The target is a T9SS type A sorting domain-containing protein from an Ignavibacteriales bacterium, possibly a single domain of it.

Target sequence: MFNSSTIIEYALLKEGVVTLNLYDITGRLVKQLVNEQKPMGRHKTTIESGNLASGVYIYSLRVDDININKKLVILK

Starting nanobody, numbered sequentially along the chain: QVQLVESGGGLVQSGDSLRLSCTASGRSSRFIVMGWYRQAPGKRRELVADITGGGTTNYADSVKGRFTISRDNTKDTVYLQMNSLKPEDTAVYYCNALSLEDLKTYWGKGTQVTVSS

Every structure and binding outcome here comes from computation, with nothing measured experimentally.

## Design 1: position 100

With histidine in place of Leu100 in the binder's CDR3, the design comes out far behind the start in the prediction. The leucine packs against the target's Ile25, whereas the histidine variant has no reliable pose. A polar ring is probably a poor partner for this hydrophobic spot, and the start remains the running best.

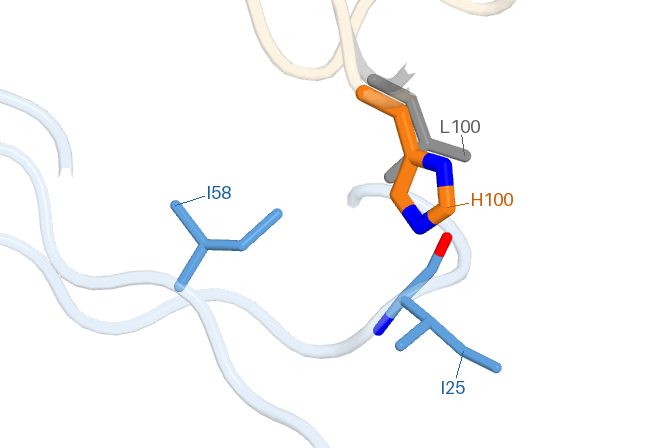
Histidine (orange) in place of Leu100 (gray), with the target's Ile25 and Ile58 (blue). In every panel, a dashed line is a polar contact in that particular model; a bond that most other predictions lack is treated as absent in the text.

## Design 2: position 103

Tryptophan in place of Leu103, also in CDR3, comes out behind in the prediction. The leucine lies against the target's Ile58 and Lys71, while its backbone hydrogen-bonds to Asn69. No dependable complex emerges with tryptophan, whose double ring may fit this space poorly. Leucine stays.

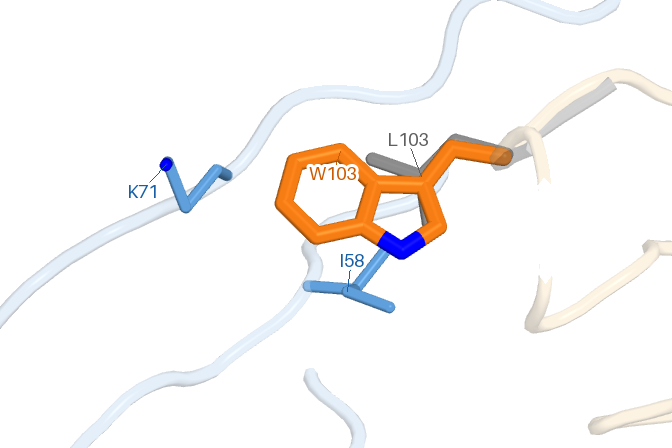
Tryptophan in place of Leu103, with the target's Ile58 and Lys71.

## Design 3: position 32

The prediction puts glutamine in place of CDR1's Ile32 far behind the running best. Isoleucine rests on the target's Tyr23, Gly27 and Ile58, a largely nonpolar surface, and the variant cannot be placed with confidence. Burying an amide there is likely to be costly, and the swap is dropped.

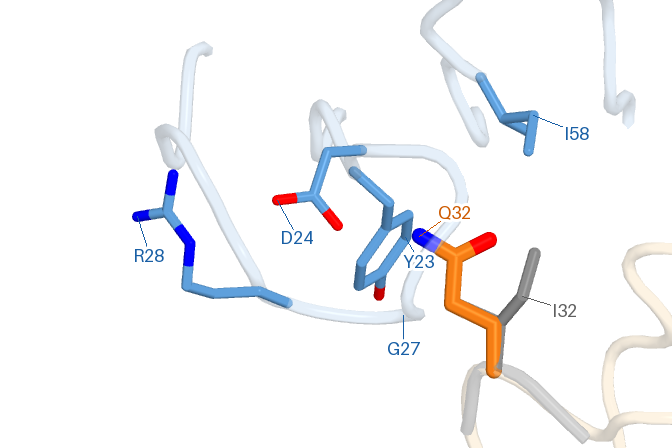
Glutamine in place of Ile32, laid onto the earlier design's pose, with the target's Tyr23, Asp24, Gly27, Arg28 and Ile58.

## Design 4: position 96

Glutamate in place of Asn96 in CDR3 falls behind in the prediction and is not kept. The asparagine hydrogen-bonds to the target's Arg62. Glutamate could in principle form a salt bridge there, yet the pose becomes uncertain. The binder's Asp50 already pairs with that arginine, so a second acid may be hard to accommodate.

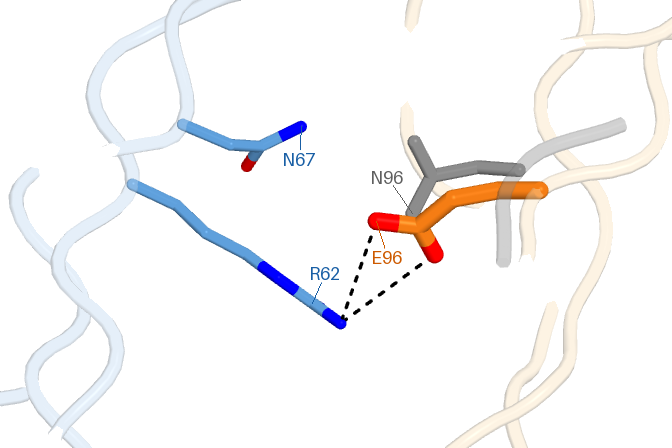
Glutamate in place of Asn96, with the target's Arg62 and Asn67.

## Design 5: position 105

A design with glutamate in place of Thr105 in CDR3 comes out far behind in the prediction. Threonine sits against the target's Asn67 and hydrogen-bonds to Asn69, while the variant yields no trustworthy pose. A long, charged side chain probably cannot reproduce this short-range polar fit, so threonine remains.

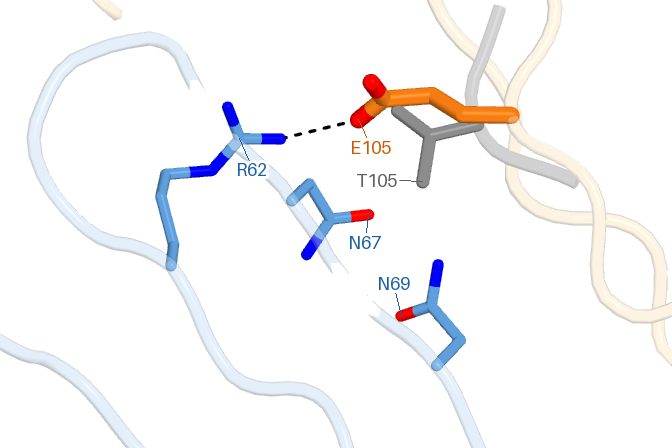
Glutamate in place of Thr105, with the target's Arg62, Asn67 and Asn69.

## Design 6: position 100

Isoleucine in place of the binder's Leu100 comes out about level in the prediction. It keeps the contact with the target's Ile25 and also reaches Ile58. Exchanging hydrophobic side chains of equal size appears to be tolerated, but the added contact brings no evident benefit. The running best is unchanged.

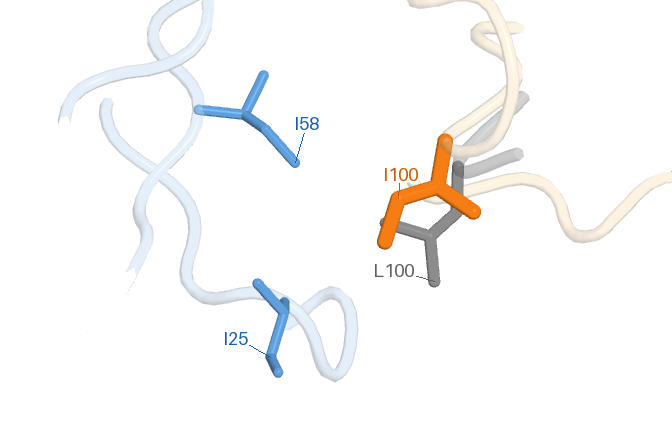
Isoleucine in place of Leu100, with the target's Ile25 and Ile58.

## Design 7: position 96

With serine in place of the binder's Asn96, the prediction shows essentially no change. The hydrogen bond to the target's Arg62 disappears and serine makes no lasting contact, while the binder's Thr105 gains a hydrogen bond to the target's Asn67. The bond from position 96 thus seems dispensable, suggesting that glutamate's setback comes from its added charge or length. The swap is not carried forward.

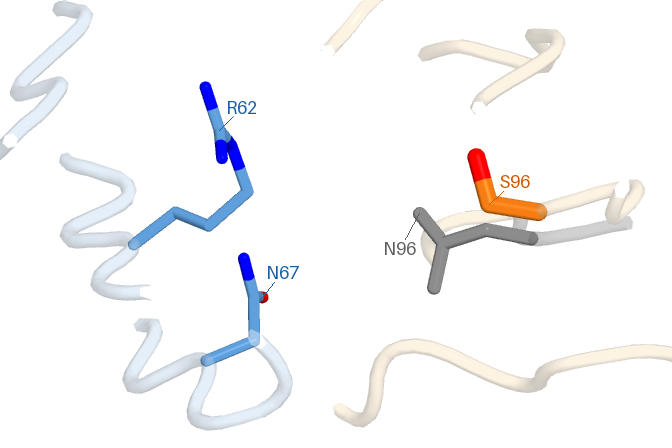
Serine in place of Asn96, with the target's Arg62 and Asn67.

## Design 8: position 53

Leucine in place of Gly53 in CDR2 comes out ahead in the prediction. Glycine only grazes the target's Gly27, whereas leucine packs against it. Because that loop residue has no side chain, its exposed backbone plausibly offers a surface for leucine to cover. This design becomes the running best.

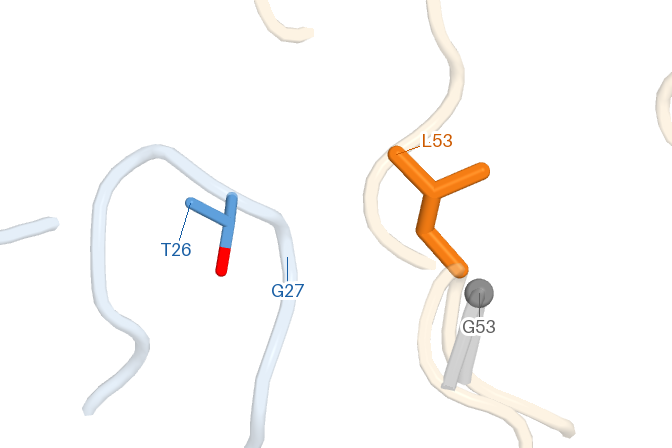
Leucine in place of Gly53, with the target's Thr26 and Gly27.

## Design 9: position 98

The prediction places tryptophan in place of CDR3's Leu98 ahead of the running best. Leucine touches only the target's Asn69, while tryptophan spans Tyr23, Ile58, Ser60 and Asn69. The broad ring probably fills space over the target's strands that leucine leaves open.

Other contacts shift as well. The binder's framework residues Tyr37 and Arg45 gain, respectively, packing and a salt bridge with the target's Asp65, and its Leu103 now packs on Asn69. The binder's Ile32 loses the target's Ile58, and its Arg44 loses contacts with Lys14 and the Glu15 backbone. Trp98 is carried forward alongside Leu53.

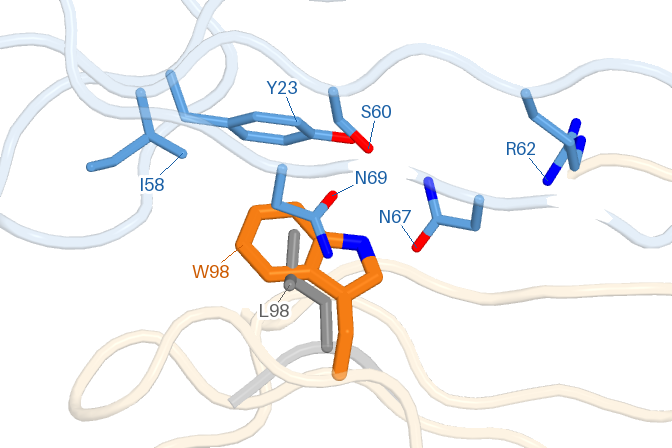
Tryptophan in place of Leu98, with the target's Tyr23, Ile58, Ser60, Arg62, Asn67 and Asn69.

## Design 10: position 103

Valine in place of the binder's Leu103 comes out far behind in the prediction. In the running best, leucine packs on the target's Ile58, Asn69 and Lys70 and retains its backbone hydrogen bond to Asn69. With valine the binding mode is unresolved. The shorter side chain, branched next to the backbone, may not reach the same surface, and it is discarded.

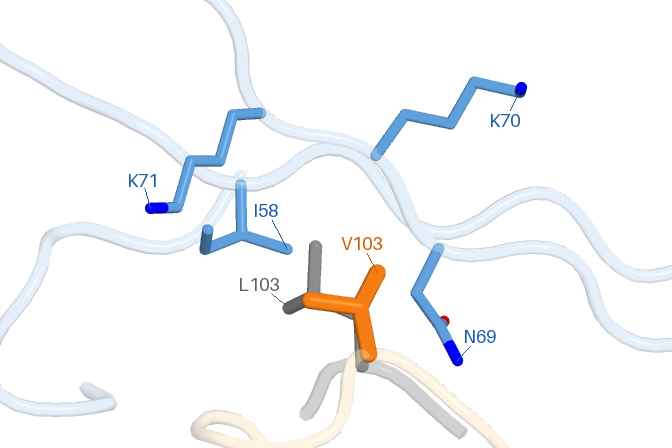
Valine in place of Leu103, laid onto the earlier design's pose, with the target's Ile58, Asn69, Lys70 and Lys71.

## Design 11: position 103

Histidine in place of the binder's Leu103 lands far behind in the prediction. No reliable pose emerges to show what replaces leucine's packing on the target's Ile58, Asn69 and Lys70. With larger, smaller and more polar replacements all trailing, the site appears to depend on both the shape and the hydrophobicity of leucine, which stays.

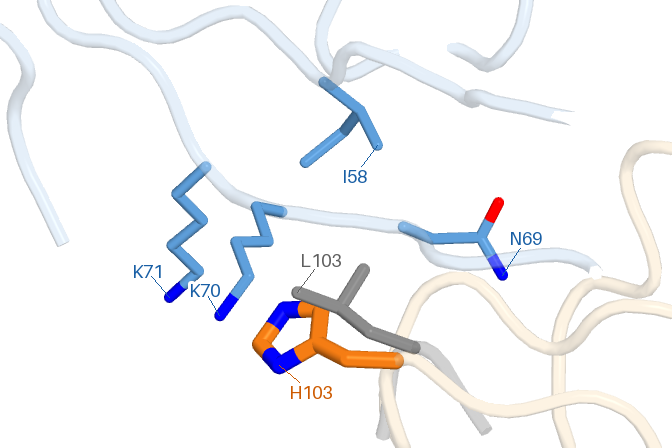
Histidine in place of Leu103, laid onto the earlier design's pose, with the target's Ile58, Asn69, Lys70 and Lys71.

## Design 12: position 32

With threonine in place of the binder's Ile32, the design comes out far behind in the prediction. Isoleucine at this stage contacts the target's Tyr23 and Gly27, and the variant's placement is uncertain. Threonine keeps the branching but is smaller and carries a hydroxyl. Together with the glutamine result, this suggests a need for nonpolar packing, and Ile32 is retained.

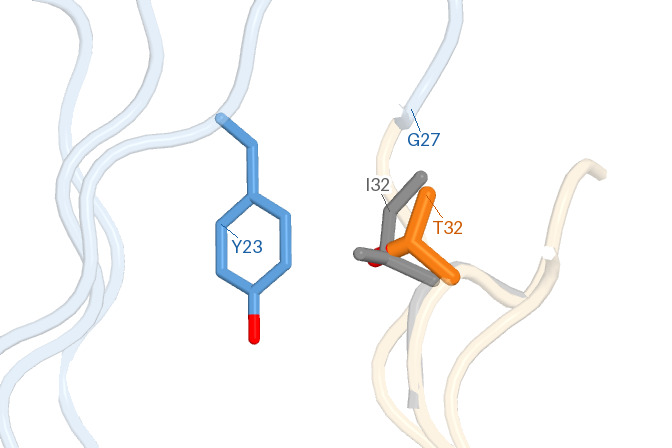
Threonine in place of Ile32, laid onto the earlier design's pose, with the target's Tyr23 and Gly27.

## Design 13: position 105

Isoleucine in place of the binder's Thr105 finishes far behind in the prediction and is set aside. Threonine hydrogen-bonds to the target's Asn67 in the running best, and no convincing pose is found without it. Isoleucine lacks the hydroxyl and, like glutamate, is larger, so the position probably calls for a small, neutral polar group.

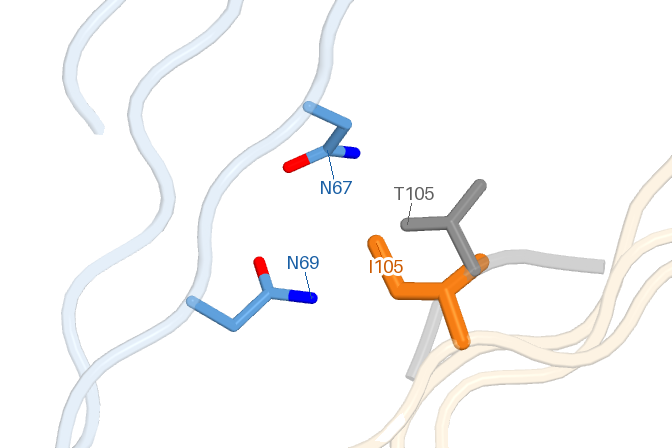
Isoleucine in place of Thr105, with the target's Asn67 and Asn69.

## Design 14: position 100

Phenylalanine in place of the binder's Leu100 comes out ahead in the prediction. Leucine by now touches only the target's Ile58, while phenylalanine covers Ile25, Val56 and Ile58. The binder's Thr52 also gains packing on the target's Tyr23, and its Trp98 a hydrogen bond to Asn67. Given the histidine and isoleucine results, this patch seems to reward a side chain that is both large and nonpolar. The design becomes the running best.

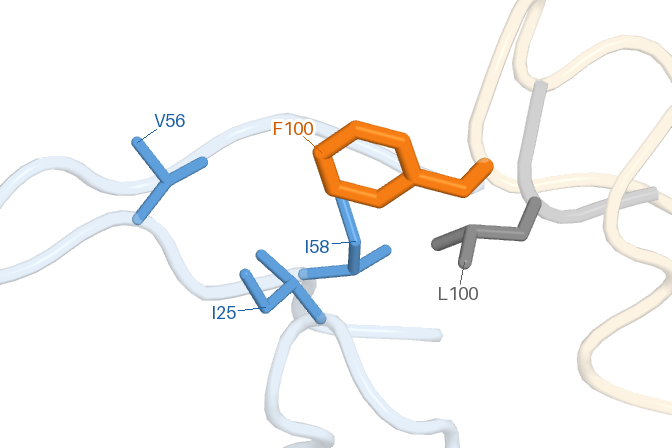
Phenylalanine in place of Leu100, with the target's Ile25, Val56 and Ile58.

## Design 15: position 52

With alanine in place of Thr52 in CDR2, the design moves ahead in the prediction. Both residues pack on the target's Tyr23, so the visible gains lie nearby. The binder's Leu53 reaches the target's Thr26, its Gly54 forms a backbone-to-backbone hydrogen bond with Gly27, and its Thr56 packs on Leu29. A smaller side chain probably lets CDR2 settle closer to this target loop. Ala52 joins the running best.

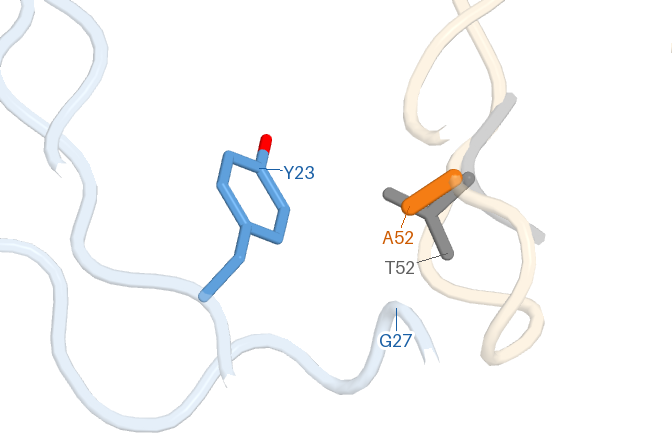
Alanine in place of Thr52, with the target's Tyr23 and Gly27.

## Design 16: position 54

Alanine in place of Gly54 in CDR2 is neither clearly ahead nor behind in the prediction. The backbone hydrogen bond to the target's Gly27 persists and the new methyl group touches Arg28, but the binder's Leu53 loses the target's Thr26. Gain and loss may cancel, and the running best keeps glycine.

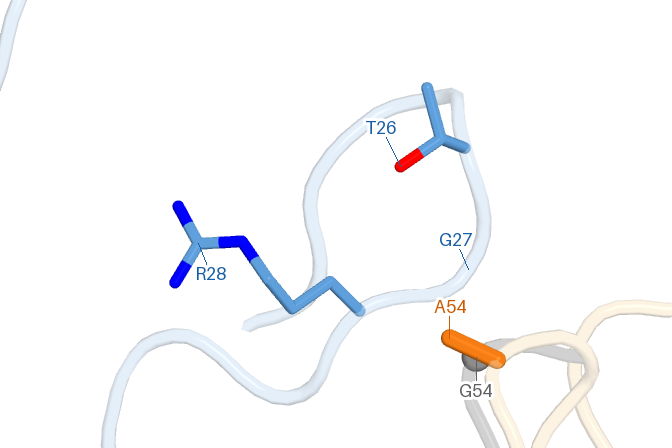
Alanine in place of Gly54, with the target's Thr26, Gly27 and Arg28.

## Design 17: position 52

Leucine in place of the binder's Ala52 comes out far behind in the prediction. Alanine fits against the target's Tyr23, whereas the leucine variant has no dependable pose. Alanine's lead over both threonine and leucine points to a tight space, where bulk would push CDR2 away from the target. Alanine stays.

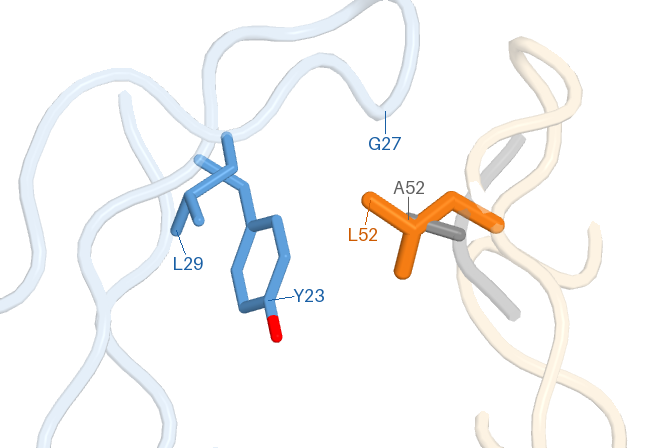
Leucine in place of Ala52, with the target's Tyr23, Gly27 and Leu29.

## The resulting nanobody

The best overall is design 15, which carries Ala52, Leu53, Trp98 and Phe100. It comes out far ahead of the start in the prediction, with a confidently modelled interface.

Final sequence: QVQLVESGGGLVQSGDSLRLSCTASGRSSRFIVMGWYRQAPGKRRELVADIALGGTTNYADSVKGRFTISRDNTKDTVYLQMNSLKPEDTAVYYCNAWSFEDLKTYWGKGTQVTVSS

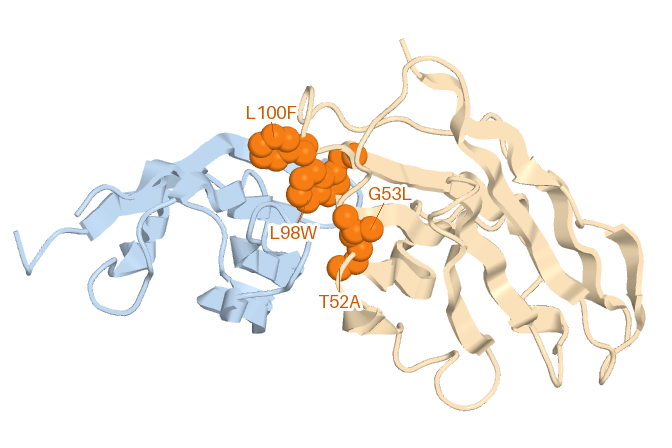
The whole final complex, with the target in pale blue, the binder in pale orange and the side chains that differ from the start as orange spheres.

## What the target wants from a binder

The predictions favor broad, mostly hydrophobic coverage of the target's strands by CDR3. Tryptophan at binder position 98 spans the target's Tyr23, Ile58, Ser60 and Asn69 and hydrogen-bonds to Asn67 and Asn69. Phenylalanine at 100 covers the target's Ile25, Val56 and Ile58. Binder position 103 is best served by leucine, and 105 by the small, polar threonine beside the target's Asn67.

Around the target's Tyr23 and the loop through Gly27, the predictions favor a close fit: isoleucine at binder position 32, a small alanine at 52 and leucine at 53, with the backbone of 54 bonding to Gly27. Salt bridges from the binder's Asp50, Arg44 and Arg45 to the target's Arg62, Asp64 and Asp65, respectively, complete the modelled interface, although no swap tests them.

The predictions disfavor polar side chains at binder positions 32, 100 and 103, a larger or smaller residue at 103, bulk at 52, glutamate at 96, and a charged or hydrophobic replacement at 105.